Editing a minibinder against the UPF0102 protein SAMN04487830_10365

The target, from Eubacteriales and possibly one domain of the full protein: MNSRKQGNDFEKLAANFLKTQGMTILKLNFYCKMGEVDIIAKDEEYLVFVEVKYRKSSAKGSGFEAVNFNKMRKISRVADYYMFSHHYSGDTNVRFDVVVIEEGHLKHLKNAFEYIPVC

The starting binder, 92 residues long: DEEDEELRALSEPEIRTVRIPTPDGSTEYDVEVQILGGFIVDLRVNGEPVNITPDSRRPSYNPPERQAELRRQGRPVLSDTELLEAARRALQ

Computed backbone of the complex, before any changes:
């Protein structure tokens, strides 16, 4: 089994988990000229951009590794592109979440990082 | 086909109840475990969520100050992390 198929299964697992939490999945594996994001979803009034991470059990301790700044910036630009191309208003509430899949369990970090504005 | 069967397994949560003793063995937690695709995705004790995700915005079921107070009273409890670990072992 190639690693690409396994990665897609974890993203589908994360999406299905989010659905069980009452979220609506809008896109899986969204790609655009600004970058990519693993899941775009809606949670009540929030448009949510989700990064999915898989890790073998924590060799480096239990702390969740934050998404690095360059990735945060790229996902923020993807959010800008998605919202513009789908006609979301500037008043739209946006949230950036992370789902971490570790051996044996799944963790969902709501509001894991802040939008990175264009300077 | 095989991919469709895998997708169904990833989409249908299973709920199990496990009994986990308190540290002194005087009573047990009745823990509801939600499992999706073989992964624990939720834990609840008497309907109250156990925080299986370190997140400053989610309250712990057994926060550190409560753990310390109960231990001082001779009534120790498991932390949220310890409850997750015990539930994982109970499901093996």
């Amino acid at each position: 089994m190639n690693s690409r198929k396994q990665g897609n299964d974890f993203e589908k697992l994360a999406a299905n988990f989010l659905k069980t939490q009452g979220m609506t999945i809008l896109k899986l594996n969204f790609y655009c000229k600004m970058g990519e994001v693993d899941i775009i979803a809606k949670d009540e009034e929030y448009l949510v951009f989700v990064e999915v991470k898989y890790r073998k059990s924590s060799a480096k301790g239990s702390g969740f590794e934050a998404v690095n700044f360059n990735k945060m910036r790229k996902i923020s630009r993807v959010a800008d592109y998605y919202m513009f191309s789908h006609h979301y208003s500037g008043d739209t509430n946006v949230r950036f979440d992370v789902v971490v899949i570790e051996e044996g369990h799944l963790k969902h970090l709501k509001n894991a990082f802040e939008y990175i504005p264009v300077c | 086909d095989e991919e469709d069967e895998e997708l169904r397994a990833l989409s249908e949560p299973e709920i199990r109840t496990v009994r986990i003793p308190t540290p002194d063995g005087s009573t047990e937690y009745d823990v509801e475990v939600q499992i999706l695709g073989g992964f624990i995705v939720d834990l609840r004790v008497n309907g109250e969520p156990v925080n299986i995700t370190p997140d400053s915005r989610r309250p712990s079921y057994n926060p550190p100050e409560r753990q310390a107070e109960l231990r001082r009273q001779g009534r120790p409890v498991l932390s949220d992390t310890e409850l997750l670990e015990a539930a994982r072992r109970a499901l093996q």

The site has two main parts. A target helix presents charged K5, D9 and K12, polar N16, and nonpolar F10, L13 and F17. A stretch of strands and loops runs from I101 to A112, with F64 and M1 contributing from other loops. Structures and effects on binding are all computed, so read them as plausible guesses rather than measurements.

Each mutant is made from the working design, the best binder so far, and compared with it. At first this is the starting binder, which the prediction cannot place reliably on the target.

1. Taken together, L36->I/F39->N/R57->T appear to disfavor binding. The binder's second strand gains a branch close to the backbone, its third swaps an aromatic ring for a small amide, and a loop loses a positive charge. Neither version has a dependable placement, so there are no contacts to explain the difference.

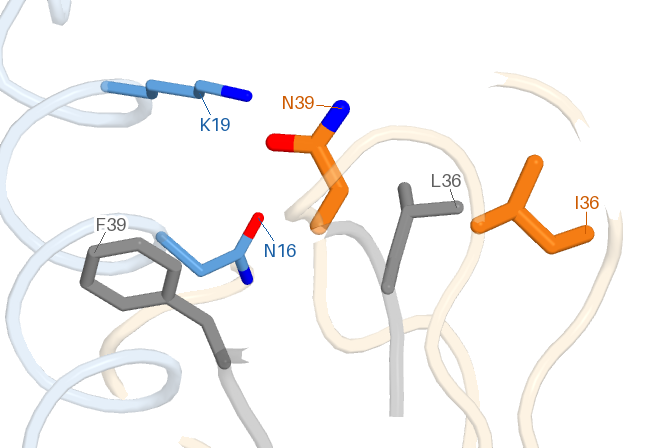
Binder edits F39->N and L36->I near target N16 and K19, with the old binder laid onto the new pose; in close-ups, old side chains are gray, new ones orange and target residues blue. In every panel, a dashed line is a polar contact in that particular model; some don't hold up in repeat predictions, and the text doesn't count them.

2. E6->W/F39->K/V41->M make the binder a worse predicted partner for the target. A large ring replaces an acid in the first helix, while the third strand takes a charge at 39 and a longer, more flexible side chain at 41. The pose stays uncertain, leaving the cause open.

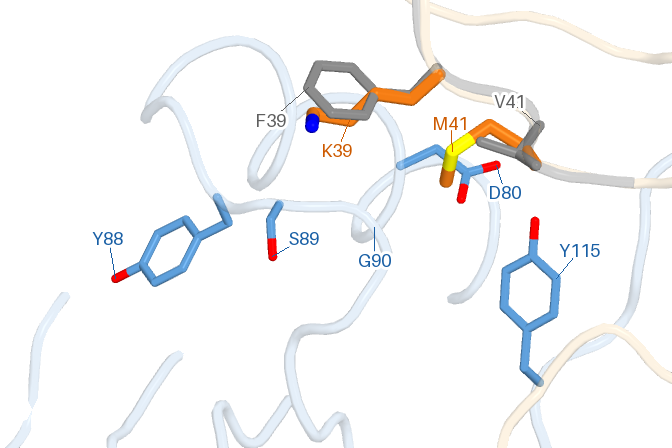
Binder edits F39->K and V41->M with target D80, Y88 and Y115, the old binder laid onto the new pose.

3. The L7->I/F39->K mutant is expected to be a weaker binder than the working design. The edit in the first helix is conservative, although isoleucine suits helices less well than leucine. Lysine at binder position 39 has now featured in two losses, but never alone and never with trustworthy contacts.

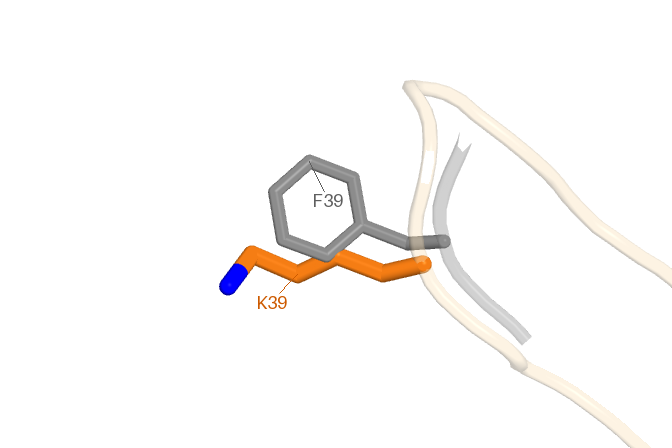
Binder edit F39->K, with the old binder laid onto the new pose and no target residue near enough to draw.

4. Against the working design, E3->P/L10->E/L36->V/F39->M comes out worse in the prediction. The binder's first helix takes a proline and exchanges a leucine for an acid, while both strand positions remain nonpolar but shrink. Less nonpolar surface could matter, though that is only a guess while the binder has no settled position.

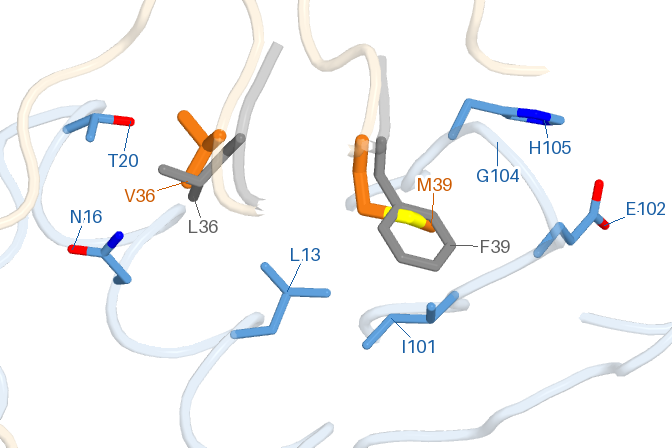
Binder edits F39->M and L36->V among target L13, N16, I101 and H105.

5. For I40->K/R57->Y/L84->D, the computed result is a loss in affinity. Charges replace nonpolar residues in the binder's third strand and third helix, and a loop arginine becomes aromatic. Such charges are costly if buried without a partner, but the placement is too uncertain to show whether these are.

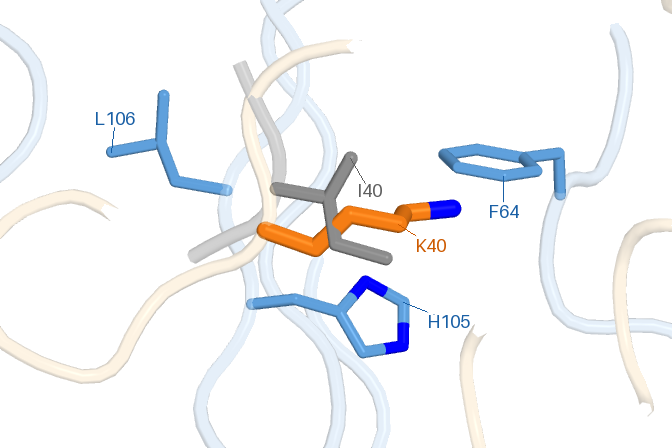
Binder edit I40->K with target F64, H105 and L106, the old binder laid onto the new pose.

6. With Q34->E/R57->E, predicted affinity is seemingly lower than that of the working design. Both edits make the binder more negative, one in the second strand and one by reversing a loop charge. No reliable pose links either acid to a target residue.

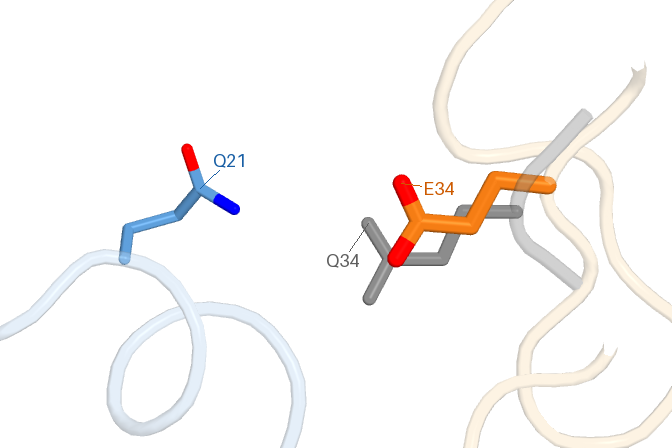
Binder edit Q34->E near target Q21.

7. As a set, E3->H/L36->R/F39->Y appear in the prediction to disfavor binding. The binder loses an acid near its N-terminus, gains a long, charged side chain at 36 and adds a hydroxyl to the ring at 39. Its position remains unresolved, so the result says little about any one edit.

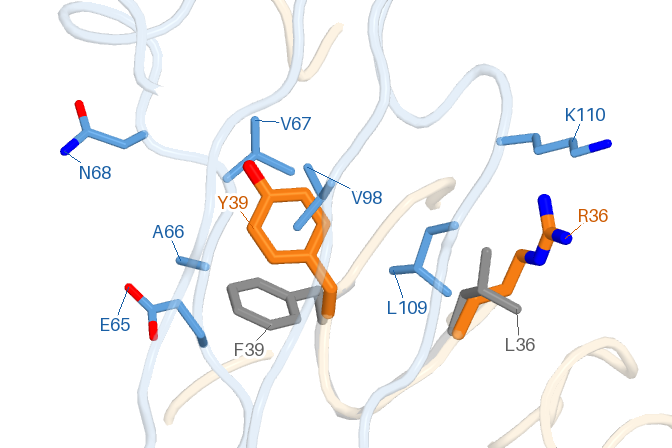
Binder edits F39->Y and L36->R with target E65, V67, L109 and K110, the old binder laid onto the new pose.

8. E6->L/L36->A are predicted to make the design bind worse. The first helix trades an acid for a nonpolar side chain, and the second strand's leucine is cut back to a methyl group. Trimming could remove useful packing, but neither version offers firm contacts to check this against.

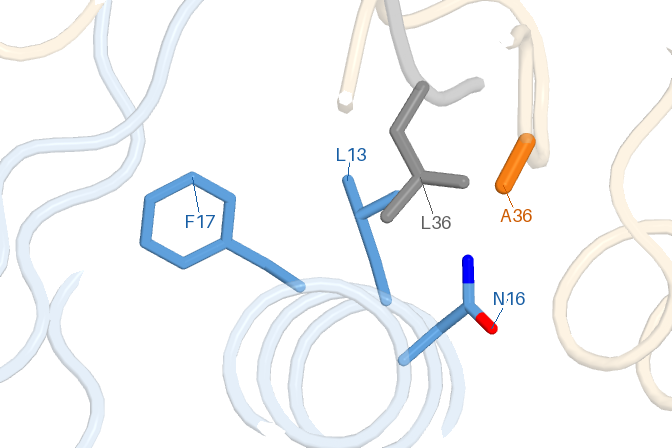
Binder edit L36->A beside target L13, N16 and F17.

9. Next to the working design, the L36->T/G37->N/D55->Y mutant is modelled as the weaker binder. Strand position 36 turns small and polar, the adjoining loop gives up a flexible glycine, and another loop exchanges an acid for a ring. The pose is again unreliable and offers no explanation. The starting binder remains the working design.

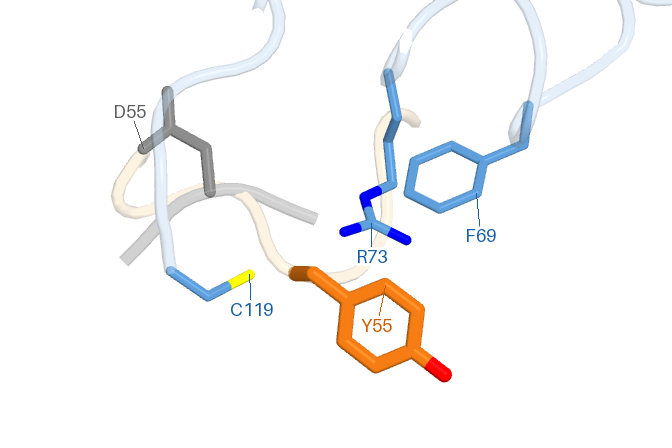
Binder edit D55->Y with target F69, R73 and C119, the old binder laid onto the new pose.

10. Compared with the working design, E6->R/T53->S/L84->S/R88->Y is predicted to bind better, and all four edits are carried forward. The binder now has a credible pose. In its first helix, R6 forms a salt bridge with target D9, which the old glutamate would presumably have repelled, though R6 also sits near the like charge of target K5. Binder S53, in a loop, rests against target K107. In the third helix, S84 touches target H105 and makes a backbone hydrogen bond to it, while Y88 lies against target E103, G104 and H105. A flat ring plausibly suits this spot, where glycine leaves the backbone exposed. The gain belongs to the group, since no edit is tested alone.

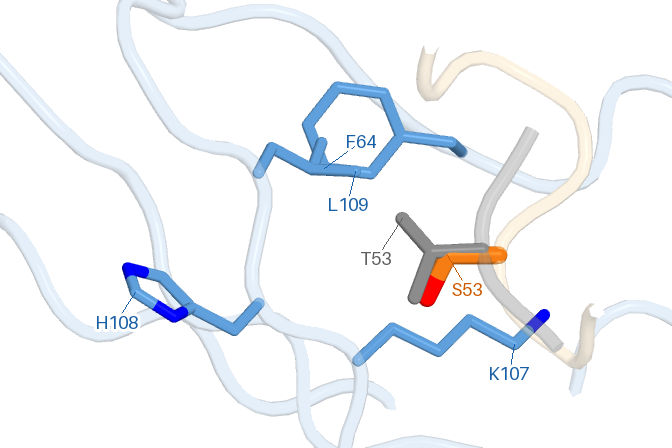
Binder edit T53->S near target F64, K107, H108 and L109.

11. S11->L/G37->L/G38->Y bring a large computed loss in affinity, and the pose becomes uncertain. Beforehand, binder S11 only grazes target N16, G37 grazes target L13, and G38 has no lasting contact. All three replacements add bulk. The glycines link the binder's second and third strands, so larger residues may distort that turn or crowd the target helix.

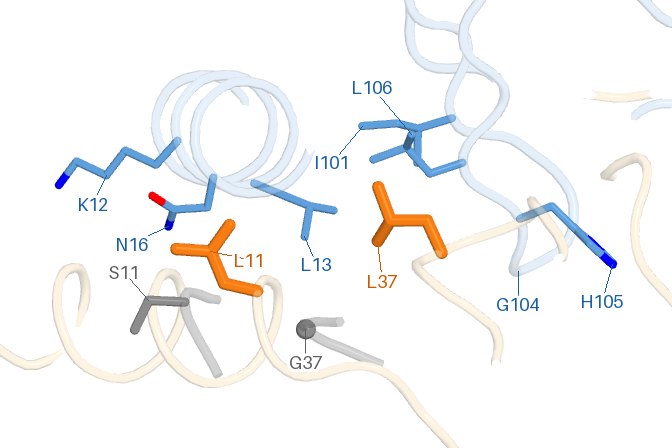
Binder edits G37->L and S11->L with target K12, L13, N16 and I101, the mutant laid onto the earlier design's pose.

12. The E3->Q/I52->V mutant's predicted affinity is far lower than the working design's, and its placement is no longer dependable. Binder E3 had formed a salt bridge with target K5, which neutral glutamine cannot do. Binder I52 had leaned on target H105, and valine is a carbon shorter. Either small change might loosen the complex, and this mutant cannot separate them.

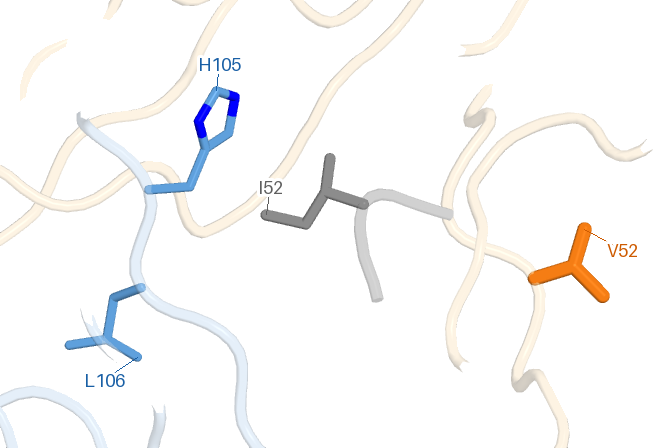
Binder edit I52->V with target H105 and L106, the mutant laid onto the earlier design's pose.

13. Taken together, F39->Y/P54->G appear to favor predicted binding, and both join the working design. Binder Y39 keeps the old ring's contacts with target F10, L13, I101 and G104, but loses the one with H105. An aromatic side chain fits this largely nonpolar patch. Binder P54 had no steady partner, whereas G54 brushes target S62 and F64. Along the same loop, unedited R57 gains hydrogen bonds to the backbone of target K110 and N111, perhaps because glycine frees the loop to approach. Tyrosine at 39 was also part of losing mutant 7, so it is no guarantee by itself.

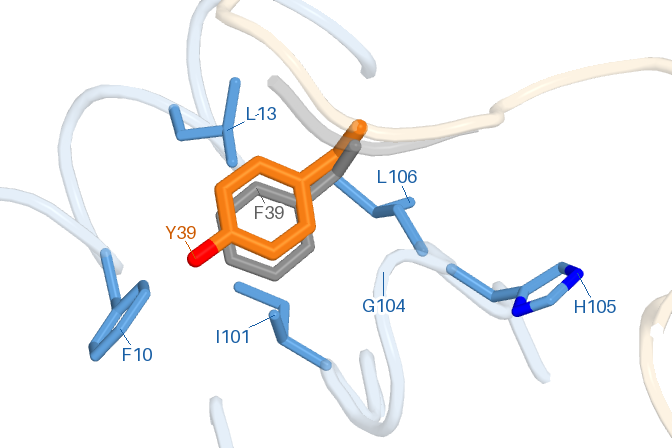
Binder edit F39->Y among target F10, L13, I101 and G104.

14. I40->A/I52->K make the design bind far worse in the prediction, with no reliable pose left. Binder I40 had paired backbone to backbone with target G104 and L106 while its side chain lay against H105. Alanine can make the same hydrogen bonds, but it offers less packing and favors strands less. Binder I52 had only skimmed target L106 and K107, and a lysine there may be repelled by K107.

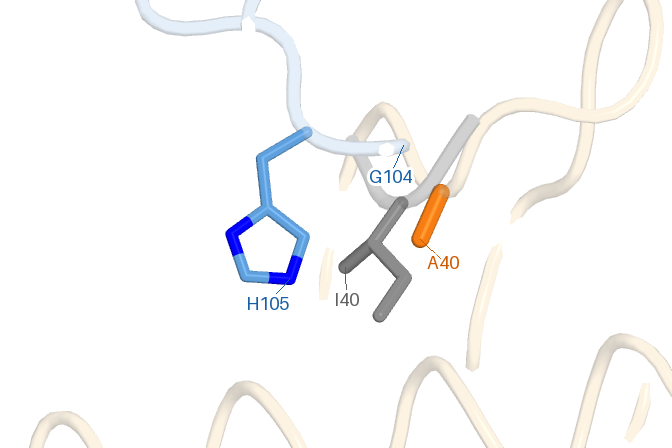
Binder edit I40->A beside target G104 and H105.

15. The R6->Y/I40->H/Y88->R mutant is expected to be much the weaker binder, and it cannot be placed with confidence. Tyrosine cannot reproduce binder R6's salt bridge with target D9. Histidine puts a polar ring at the strand position that pairs with target G104 and L106. Restoring arginine at 88 removes the ring that covered target E103, G104 and H105. With separate parts of the interface disturbed at once, the blame cannot be divided.

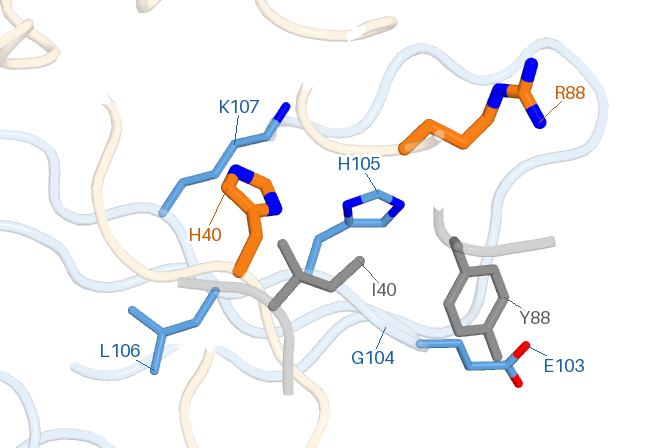
Binder edits I40->H and Y88->R along target E103, G104, H105 and L106.

16. Relative to the working design, L10->E/S11->D/G54->L/R57->S is computed to be far worse, and the pose loses its reliability. Binder L10 and S11 had lightly touched target N16, and as acids they may sit poorly near target D9. Leucine adds bulk where binder G54 skimmed target S62 and F64. Serine is probably too short to replace R57's hydrogen bonds to the backbone of target K110 and N111.

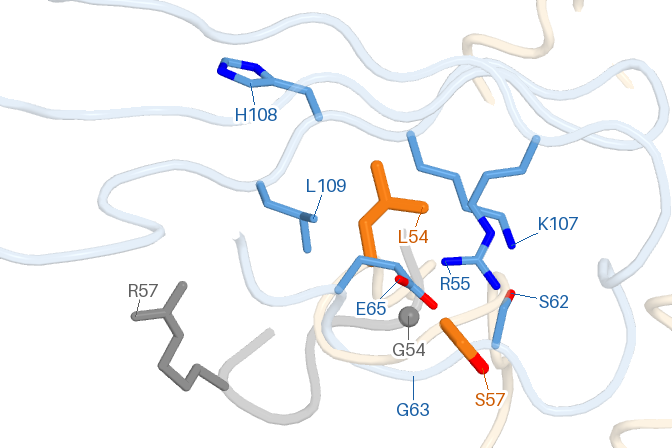
Binder edits G54->L and R57->S with target S62, G63, K107 and L109, the mutant laid onto the earlier design's pose.

17. P13->T/Q67->V/E85->L give a large predicted gain in affinity, and all three are kept. Binder E85 had only grazed target H105, whereas L85 sits against target E103. Removing a negative charge near that acid, and offering a nonpolar surface to its stem, is a plausible benefit. Binder P13 had brushed target T20, but T13 has no steady contact, nor does position 67 before or after. These two edits may act through the binder's fold, since threonine suits a strand better than proline. The contacts alone hardly account for so large a gain.

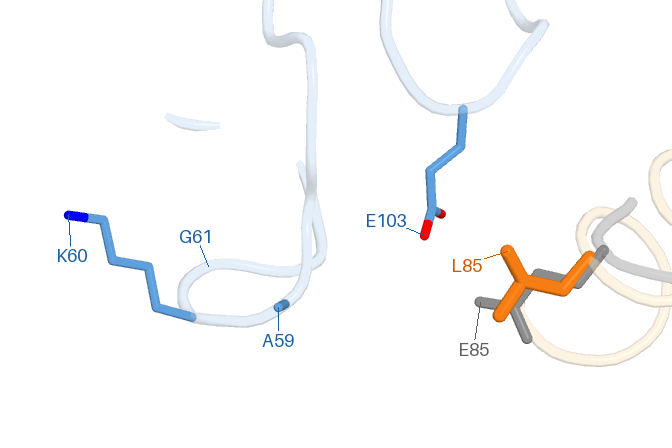
Binder edit E85->L with target A59, K60, G61 and E103.

18. With L7->R/I52->V/R57->V, predicted affinity seems far lower than that of the working design. Binder L7's faint contact with target K12 disappears with arginine, possibly because the like charges avoid each other. Binder V52 still rests on target H105, as isoleucine did, and S53 picks up contact with target K107. The clearest change is at binder position 57, where valine has no steady contact and the hydrogen bonds to the backbone of target K110 and N111 are gone. That is a likely cause, although I52->V also appeared in mutant 12 and is not cleared.

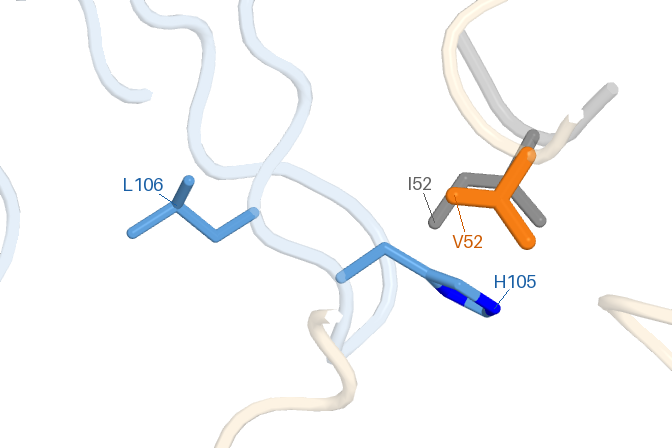
Binder edit I52->V beside target H105 and L106.

The best design overall is mutant 17, which carries E6->R/P13->T/F39->Y/T53->S/P54->G/Q67->V/L84->S/E85->L/R88->Y. It has a confidently modelled interface and is predicted to bind far better than the start.

Its sequence: DEEDERLRALSETEIRTVRIPTPDGSTEYDVEVQILGGYIVDLRVNGEPVNISGDSRRPSYNPPERVAELRRQGRPVLSDTELSLAAYRALQ

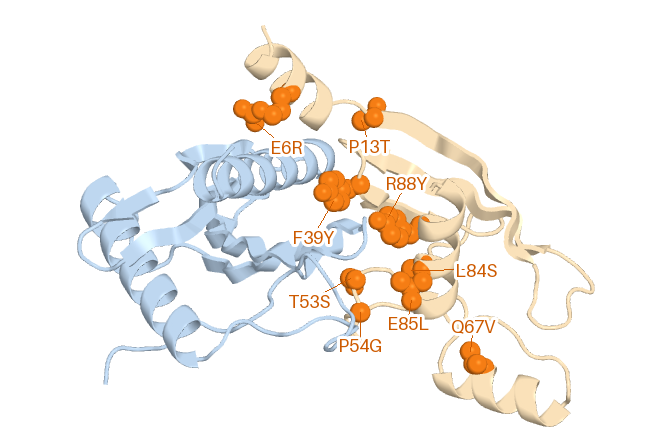
The whole final complex, with the target pale blue, the binder pale orange and side chains that differ from the start as orange spheres.

What does this target want from a binder? Every mutant combines edits, so the preferences are inferred. At the center, the predictions favor a strand that pairs with the backbone of target G104 and L106, with a branched nonpolar side chain, binder I40, against target H105. Around it they favor an aromatic ring at binder 39 for target F10, L13 and I101, leucine at 36 for target L13, N16 and F17, and valine at 41 for target F17 and L106.

Along the target helix, the favored binder offers complementary charges, E3 for target K5 and R6 for target D9, with L10 lying against target D9 and K12. Around target E103 to H105, it supplies nonpolar I52 and L85, small S84 and aromatic Y88. Its loop has a flexible G54, rests D55 on target L109, and uses the long reach of R57 to hydrogen bond with the backbone of target K110 and N111.

The predictions argue against bulk at binder glycines 37, 38 and 54, shorter or polar replacements at 36, 40 and 52, acids at 10, 11 and 85, and giving up the charged side chains at 3, 6 and 57.